Interviewer: What surface of the target does the binder cover?

Designer: A mostly helical face, with adjoining loops, of a Dps family protein from Peptoniphilus senegalensis. The structures here are predicted, and every verdict on binding comes from scoring their interfaces, not from measurement.

Interviewer: The target sequence is: MKQIKIYLADLWAANIMLHNLHWNVVGFNFKGVHEYTEALYNELFEYSDEVAEYIRQRGEVAFGNIKEYSETTSFENLENKEISCNDAVIKILEIIKFLNNSAKEIADSSDDFLLSNIMEDQMTNYIKQIWFMESMLANTNK

The starting antibody Fv, numbered sequentially along each chain, is: VH: EVQLQESGAELVRPGTSVKMSCKAAGYTFTFYYMGWVKQRPGHGLEWIGDIKISNGKTNYNEKFKGKATLTADTSSSTAYMQLSSLTSEDSALYYCARVAVYRDFPLDYWGQGTLVTVSA VL: DIVMTQSPASLSASVGETVTITCRASENIEKELTWYQQKQGKSPQLLVYNANRLAEGVPSRFSGSGSGTQFSLKINSLQPEDFGSYYCQHTDIPPYTFGTGTKLEIK

This is the structural model for those sequences.
């Protein structure tokens, strides 16, 4: 259950980071990145609800306050500043790769098929998003 | 590939301090904890403590409070341990190791160790 | 502090034998038990986590078992590269103490 608490905190922290990027990106690809960050943070909202409800279904109290999330999350705060679309995608890629690995490690460590199934479903989307972002960056790296 | 490179061996006198480093590569440094472990010849492994890199929060084994101080520099991806008031009991091999919190806190990658020798 | 006790402290065995090392926790730690292998002159390496999960790249001749206070590491068909020291560690509540260690020597 310790890992799930950290993962829930990471989903909420990542959501805030995606909103920060959503608001502060600038450049030619603004519209695409602005809309992409919005799609991602909406998906992470759904994932946080799935994880919190799993905790409840196992008879434990769900973790749901800003202080606890900020103390528990693996993520460092983003600065409040303008950011290029390229740098925003690089940061998002780091975040999603970490969430994907976290979900994999939770699934690998669990005897609970319900939890493993939830993690693997989220991983399916993370892997797709990683492919998208790596494809976007491959063009800009050359 | 995850790599932890520790600083070189130290030969120091009793009563002094030593600060060793652990440079991380191949992963996002701020997303993980760094643990520290002591090993003396003929003795087992002793958990010294860990540091949460993103916010600098530390957990110490009570045995090492006042002896060990854990810090990190996120700009250089380097974790540090300082040992103070050195005695012969502090002569040991010291490892840094990354904590896999999502596998319930095992130490999944280890540095090569820093040998500290305290000699009069 | 949770005290971790390993048995035996030292063990000699031949290539091809099966050996079992045990680890006892002074308190219930559920499955929050890790095994490390340390070959002579090398850093420890993660072998088993969560009592029975093999780390990546670990041969299937290794297996971990147990829960609560009693845990075992079993090595089937011992190979020359398996000799060295083995340590358990709990990760229930800090301090995350290590077991006393088991030295496995090849006859």
């Amino acid at each position: 259950m310790k890992q799930i608490k950290i993962y829930l905190a990471d989903l909420w922290a990542a959501n805030i980071m995606l909103h920060n990027l959503h608001w502060n990106v600038v450049g030619f690809n603004f519209k695409g990145v602005h809309e992409y960050t919005e799609a991602l943070y909406n998906e992470l909202f759904e994932y946080s609800d799935e994880v919190a409800e799993y905790i409840r279904q196992r008879g434990e109290v769900a973790f749901g306050n800003i202080k606890e999330y900020s103390e528990t999350t693996s993520f460092e705060n983003l600065e409040n500043k303008e950011i290029s679309c390229n740098d925003a995608v690089i940061k998002i890629l780091e975040i999603i790769k970490f969430l994907n690995n976290s979900a994999k490690e939770i699934a690998d460590s669990s005897d609970d098929f319900l939890l493993s199934n939830i993690m693997e479903d989220q991983m399916t989307n993370y892997i797709k998003q990683i492919w998208f972002m790596e494809s976007m960056l491959a063009n800009t790296n050359k | 590939e995850v790599q932890l490179q520790e600083s070189g061996a130290e030969l120091v006198r009793p009563g002094t301090s030593v600060k060793m480093s652990c440079k991380a590569a191949g992963y996002t440094f701020t997303f993980y904890y760094m643990g520290w472990v002591k090993q003396r010849p003929g003795h087992g492994l002793e958990w010294i403590g860990d540091i949460k890199i993103s916010n600098g929060k530390t957990n110490y084994n009570e045995k090492f409070k006042g002896k060990a101080t854990l810090t990190a520099d996120t700009s250089s991806s380097t974790a540090y341990m300082q040992l103070s008031s050195l005695t012969s009991e502090d002569s040991a091999l010291y490892y840094c190791a990354r904590v896999a919190v999502y596998r319930d806190f095992p130490l999944d990658y280890w540095g090569q160790g820093t040998l500290v020798t305290v000699s009069a | 502090d949770i005290v971790m006790t390993q048995s035996p402290a030292s063990l000699s065995a031949s290539v091809g034998e099966t050996v079992t090392i045990t680890c006892r926790a002074s308190e219930n730690i559920e499955k929050e038990l890790t095994w490390y292998q340390q070959k002579q002159g090398k850093s420890p390496q993660l072998l088993v986590y969560n009592a029975n999960r093999l780390a990546e790249g670990v041969p299937s001749r290794f297996s971990g078992s147990g829960s609560g206070t009693q845990f075992s590491l079993k090595i089937n068909s011992l190979q020359p590269e398996d000799f060295g020291s083995y340590y358990c560690q709990h990760t229930d509540i800090p301090p995350y103490t290590f077991g006393t260690g088991t030295k496995l020597e090849i006859k």

What do heavy-chain S54A and R103H do together?

Designer: The predicted effect is negative, so the starting design stays. Neither version settles into a reliable pose, so contacts cannot explain the difference.

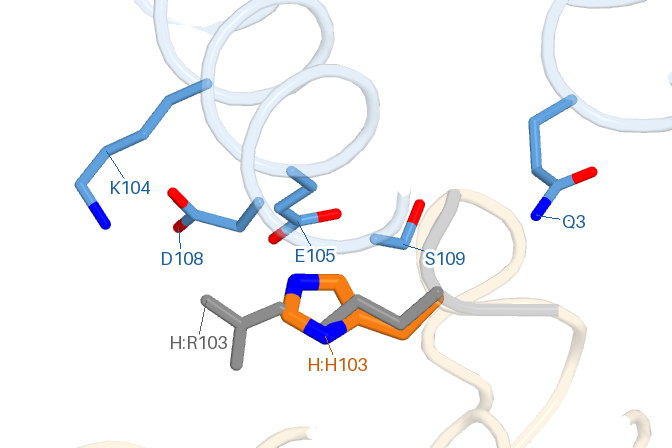
Heavy-chain R103H near target Glu105 and Asp108, with the old side chain gray, the new one orange and target residues blue. Each close-up shows one of several predicted models, with close polar atoms joined by dashes; the text counts only contacts that most of the models share.

Interviewer: And heavy-chain R103S alone?

Designer: It is expected to be a much stronger binder and becomes the best design so far. A credible pose emerges, with this CDR-H3 serine hydrogen bonding to target Glu105. Arginine could complement that acid's charge, but may be too bulky here.

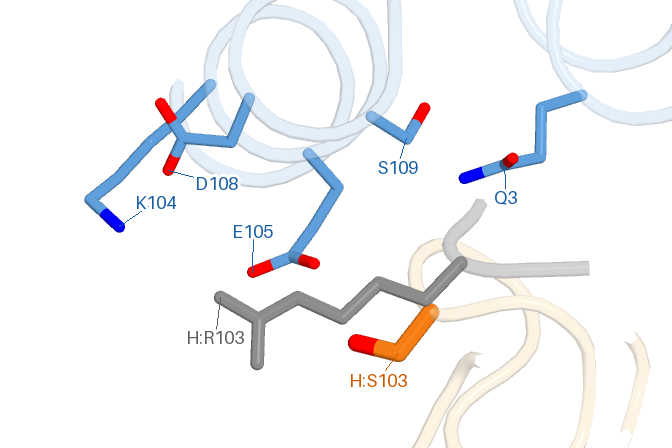
Heavy-chain R103S near target Gln3, Glu105 and Asp108.

Interviewer: What about heavy-chain S103H?

Designer: That design is far inferior by the score. Histidine keeps the hydrogen bond and presses against target Glu105, but heavy-chain Thr28 leaves target Glu94, and light-chain Tyr49 stops packing against Glu105. The ring probably crowds the site.

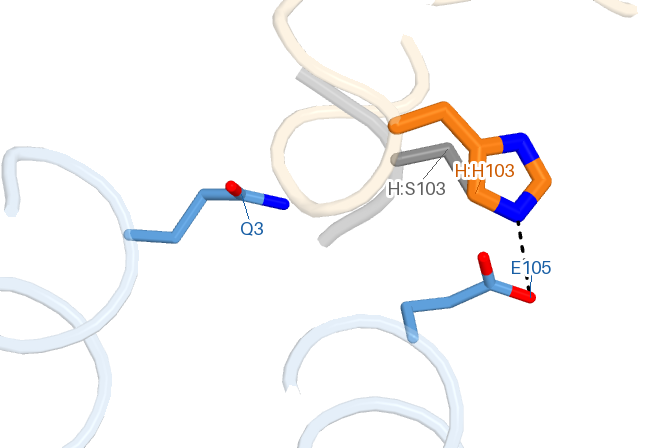
Heavy-chain S103H beside target Gln3 and Glu105.

Interviewer: And heavy-chain S103N?

Designer: It is predicted to destabilize the complex. Asparagine also hydrogen bonds to target Glu105 and adds packing, yet serine stays, which suggests that small size matters more than extra contact.

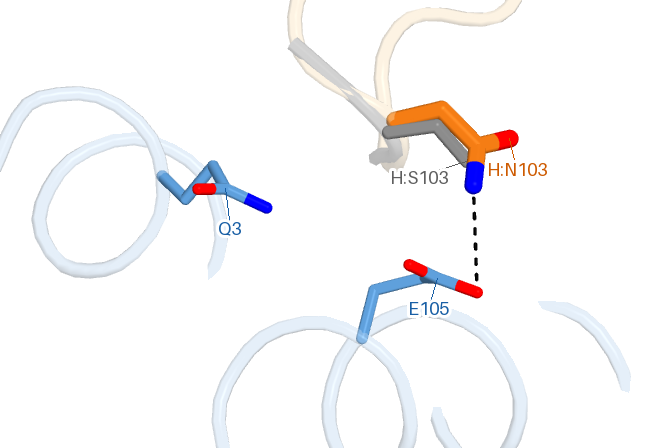
Heavy-chain S103N beside target Gln3 and Glu105.

Interviewer: How does heavy-chain S54A fare by itself?

Designer: It is less likely to bind, by the model, and is dropped. Both CDR-H2 residues rest against target Glu76, so the contacts offer no explanation. Perhaps a hydroxyl suits this polar loop.

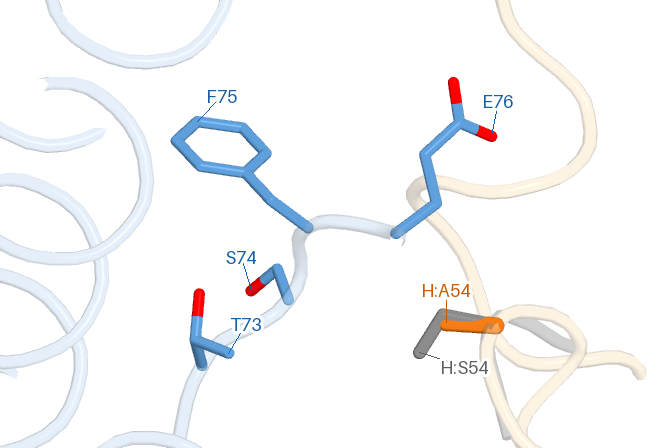
Heavy-chain S54A beside the target loop from Thr73 to Glu76.

Interviewer: What about light-chain Y49I with D92N?

Designer: The predicted effect is neutral, and neither is kept. Framework Tyr49 hydrogen bonds and packs with target Glu105, whereas isoleucine hardly reaches it. Position 92, in CDR-L3, only grazes target Lys2 either way. The tyrosine may be dispensable, or the edits may offset each other.

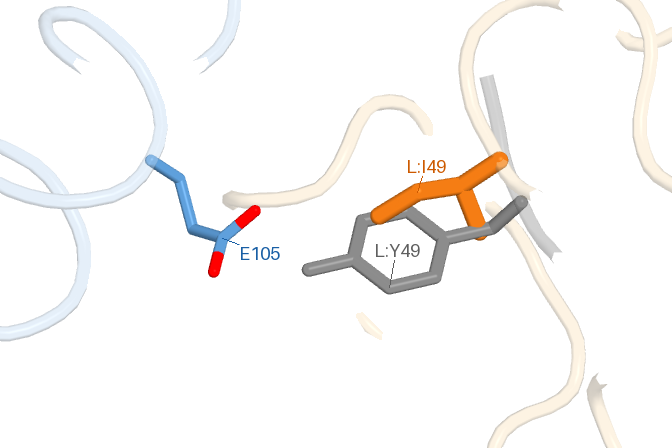
Light-chain Y49I beside target Glu105.

Interviewer: And heavy-chain Y33A with S103R?

Designer: The design is expected to be a much weaker binder, with no dependable pose. Tyr33, in CDR-H1, has no consistent target contact to lose, while arginine replaces the serine bonded to target Glu105. Arginine is the likelier cause, given the starting design, though alanine could contribute.

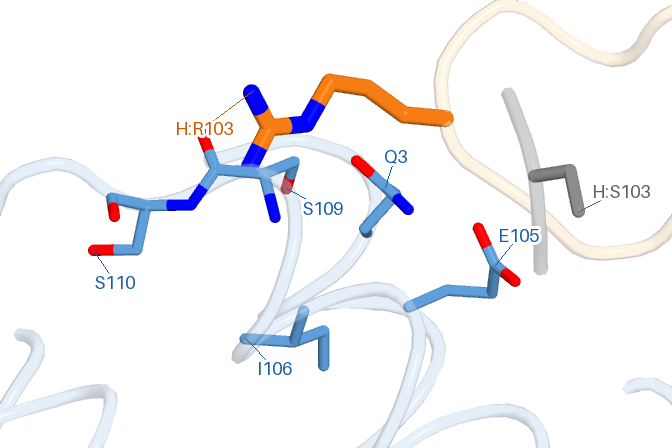
Heavy-chain S103R, overlaid on the earlier design's pose, near target Gln3, Glu105 and Ser109.

Interviewer: What does light-chain Y49W do?

Designer: It is predicted to destabilize the complex greatly. The pose becomes uncertain, so Tyr49 stays. Tryptophan lacks the hydroxyl and probably needs more room than is available beside target Glu105.

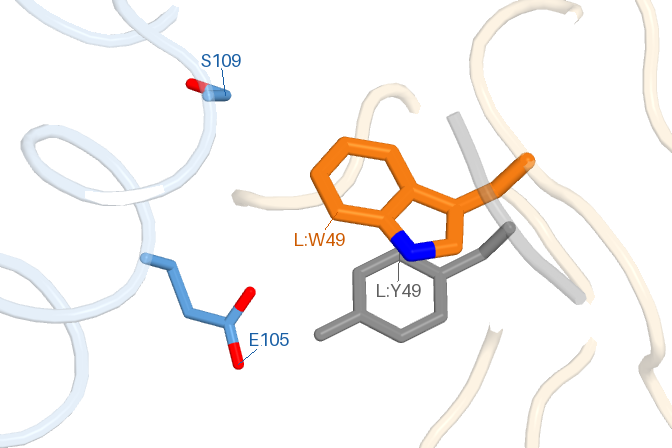
Light-chain Y49W near target Glu105 and Ser109.

Interviewer: Take heavy-chain T30N, Y32M and Y102L with light-chain Y49H.

Designer: By the model, that design is far less likely to bind, and it has no trustworthy pose. Before the edits, heavy-chain Thr30 hydrogen bonds to target Glu76, and Tyr32 lies against target Phe98. Heavy-chain Tyr102 bonds through its backbone to target Gln3 and covers Phe98, Asn101, Ser102 and Glu105. Light-chain Tyr49's bond to Glu105 is also at stake, so no single edit can be blamed.

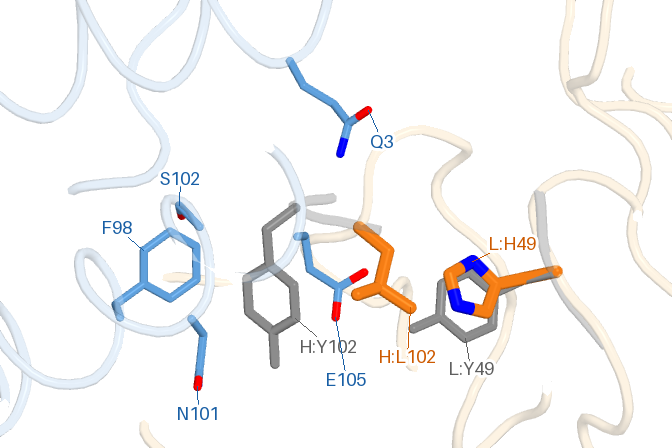
Heavy-chain Y102L and light-chain Y49H, overlaid on the earlier design's pose, near target Gln3, Phe98 and Glu105.

Interviewer: And heavy-chain S54N?

Designer: It is about equal by the score, so serine stays. Asparagine keeps the contact with target Glu76 and adds hydrogen bonds to the backbone of Thr73, Ser74 and Phe75. These may merely repay the cost of displacing water.

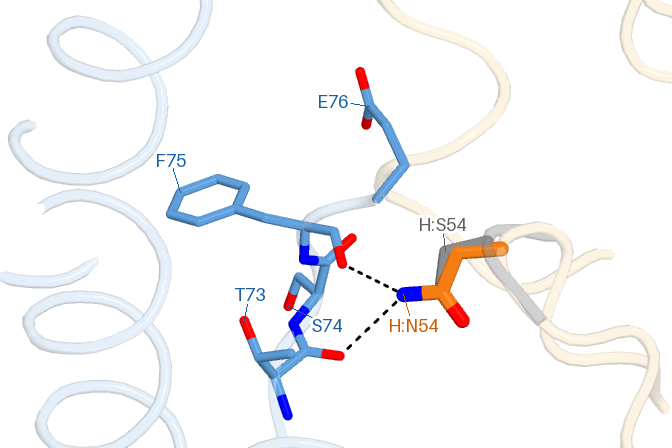
Heavy-chain S54N beside target Thr73, Ser74, Phe75 and Glu76.

Interviewer: What about heavy-chain T30I?

Designer: The predicted effect is strongly negative. Isoleucine cannot make threonine's hydrogen bond to target Glu76 and only brushes Phe98. Neighboring heavy-chain residues 28, 31 and 32 lose packing against target Glu94, Ile95 and Phe98, respectively, although heavy-chain Tyr102 gains target Ile6, Tyr7 and Asp10. The hydroxyl seems to anchor CDR-H1, and Thr30 stays.

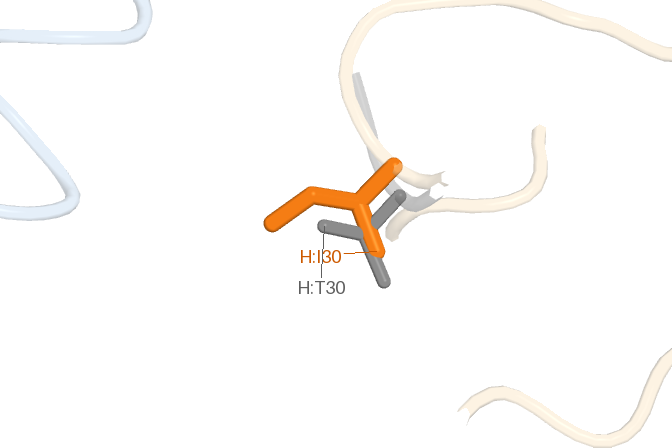
Heavy-chain T30I, with the old binder overlaid on the new pose and no target residue near enough to draw.

Interviewer: And heavy-chain T28V with light-chain Y49K?

Designer: The pair is predicted to stabilize the complex, making this the best design so far. Valine packs against target Glu94 as threonine does. Lysine replaces tyrosine's hydrogen bond with a salt bridge to target Glu105, and light-chain Arg53 gains contact with target Ser109. Charge pairing is a plausible reason, but neither edit is tested alone.

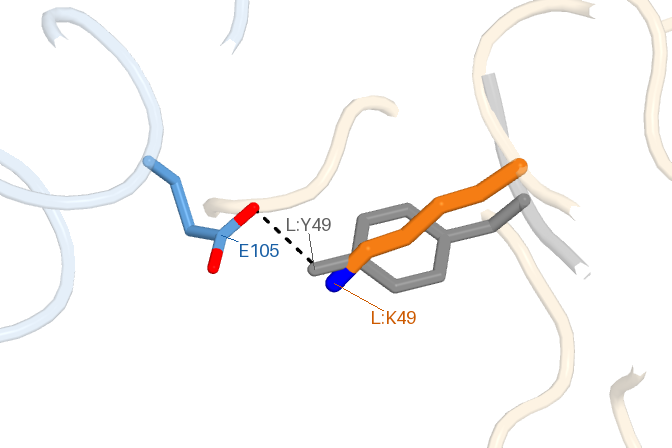
Light-chain Y49K beside target Glu105.

Interviewer: What does heavy-chain D104G do?

Designer: It is expected to be a weaker binder and is set aside. This CDR-H3 aspartate forms a salt bridge with target Lys2 and packs against Gln3, which glycine scarcely touches. Heavy-chain Tyr102 trades its backbone bond to Gln3 for packing there and on Ile6, plus a bond to Asp10. Those gains apparently fall short of the losses.

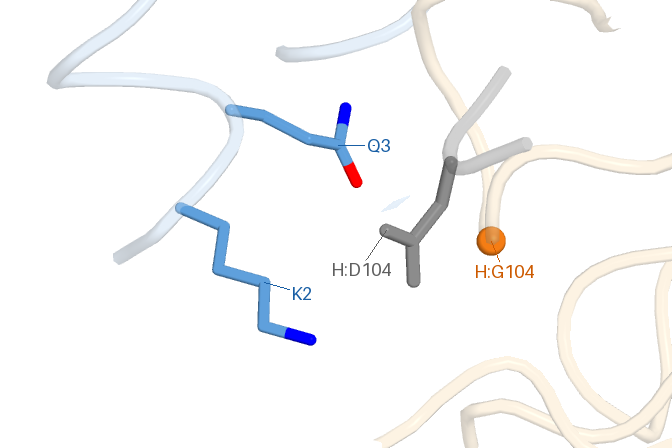
Heavy-chain D104G near target Lys2 and Gln3.

Interviewer: And heavy-chain Y32W, D104G and P106A with light-chain E32D?

Designer: That design is superior by the score and becomes the best design so far. Tryptophan takes over tyrosine's contact with target Phe98, while heavy-chain position 106 makes no lasting target contact either way. Both heavy-chain Asp104 and light-chain Glu32 give up salt bridges to target Lys2. However, heavy-chain Val101 gains a backbone hydrogen bond to target Gln3, and Tyr102 packs against Gln3 and Ile6. Since D104G alone is unfavorable, its partners must matter, perhaps by reshaping CDR-H3 or enlarging the aromatic contact.

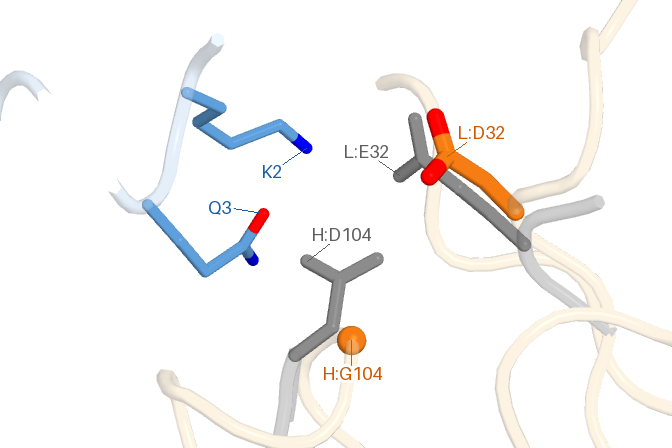
Heavy-chain D104G and light-chain E32D near target Lys2 and Gln3.

Interviewer: What about heavy-chain T30K with light-chain R53Y?

Designer: The model finds it much less likely to bind, so both are dropped. Lysine forms a salt bridge with target Glu76 but approaches the like-charged target Lys91. In CDR-L2, tyrosine swaps arginine's bond to the target Asp108 backbone for one to Asp111. Light-chain Asp32 gains a salt bridge to target Lys2, while heavy-chain Val101 loses its Gln3 bond and Phe105 leaves Lys2. Repulsion, or removing a positive charge beside acids, could be responsible.

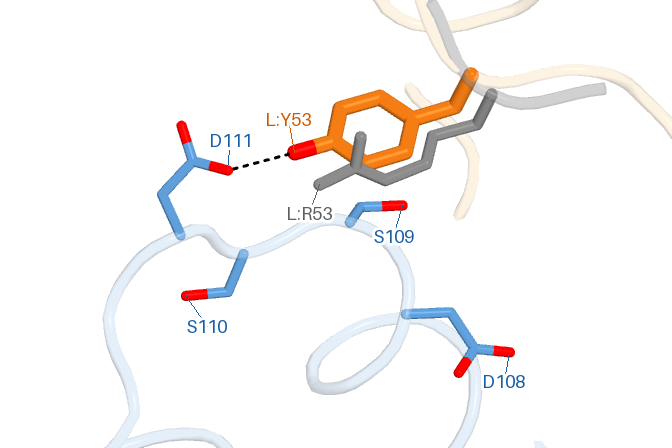
Light-chain R53Y near target Asp108, Ser109 and Asp111.

Interviewer: And heavy-chain S54F with F105M?

Designer: The predicted effect is negative. Phenylalanine at 54 contacts target Phe75, Glu94 and Phe98 instead of Glu76, while methionine gives up the old ring's packing against target Lys2 and Ile6. Heavy-chain Thr30 loses its Glu76 bond, and Val101 loses target Gln3 and Ile6. Either edit might unseat the loops.

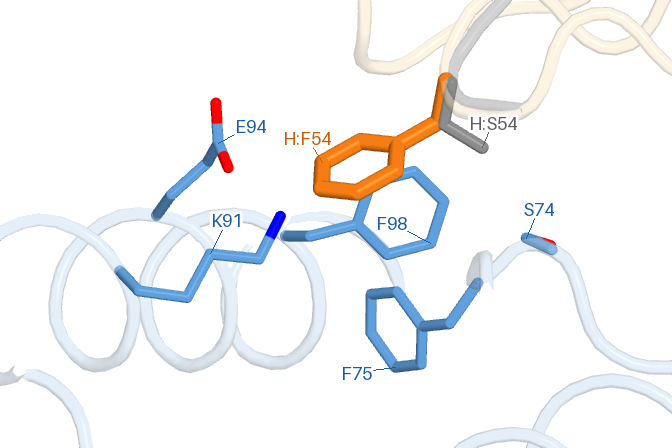
Heavy-chain S54F, with the old binder overlaid on the new pose, near target Phe75, Glu94 and Phe98.

Interviewer: Which design is best overall?

Designer: The one carrying heavy-chain T28V, Y32W, R103S, D104G and P106A with light-chain E32D and Y49K. It has a confidently modelled interface and is expected to be a much stronger binder than the start.

Its sequence is: VH: EVQLQESGAELVRPGTSVKMSCKAAGYVFTFWYMGWVKQRPGHGLEWIGDIKISNGKTNYNEKFKGKATLTADTSSSTAYMQLSSLTSEDSALYYCARVAVYSGFALDYWGQGTLVTVSA VL: DIVMTQSPASLSASVGETVTITCRASENIEKDLTWYQQKQGKSPQLLVKNANRLAEGVPSRFSGSGSGTQFSLKINSLQPEDFGSYYCQHTDIPPYTFGTGTKLEIK

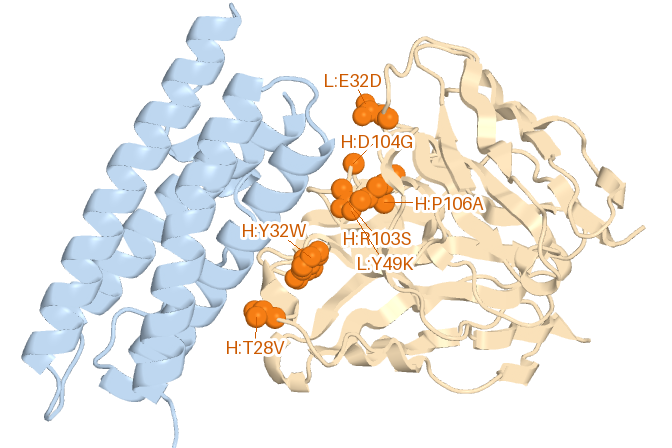
The final complex, with the target pale blue, the binder pale orange and side chains that differ from the start as orange spheres.

Interviewer: So what does this target want from a binder?

Designer: The predictions favor aromatic cover over its hydrophobic patch, with polar partners around it. Heavy-chain Phe31, Trp32 and Tyr102 meet target Phe98. Tyr102 also reaches Ile6, Tyr7 and Asp10, while heavy-chain Val101 and Phe105 pack against Ile6.

For target Glu105, they favor a small serine at heavy-chain 103, accompanied by light-chain Lys49. Target Glu76 suits threonine at heavy-chain 30, with a compact polar residue at 54. Light-chain Arg53 and Lys31 meet the acidic edge at target Asp108 and Asp111.

They disfavor larger side chains at heavy-chain 103, tryptophan at light-chain 49, isoleucine at heavy-chain 30, alanine at heavy-chain 54, and glycine at heavy-chain 104 without its accompanying edits. An added hydrogen bond or salt bridge is no guarantee of predicted gain, especially when neighboring contacts are lost.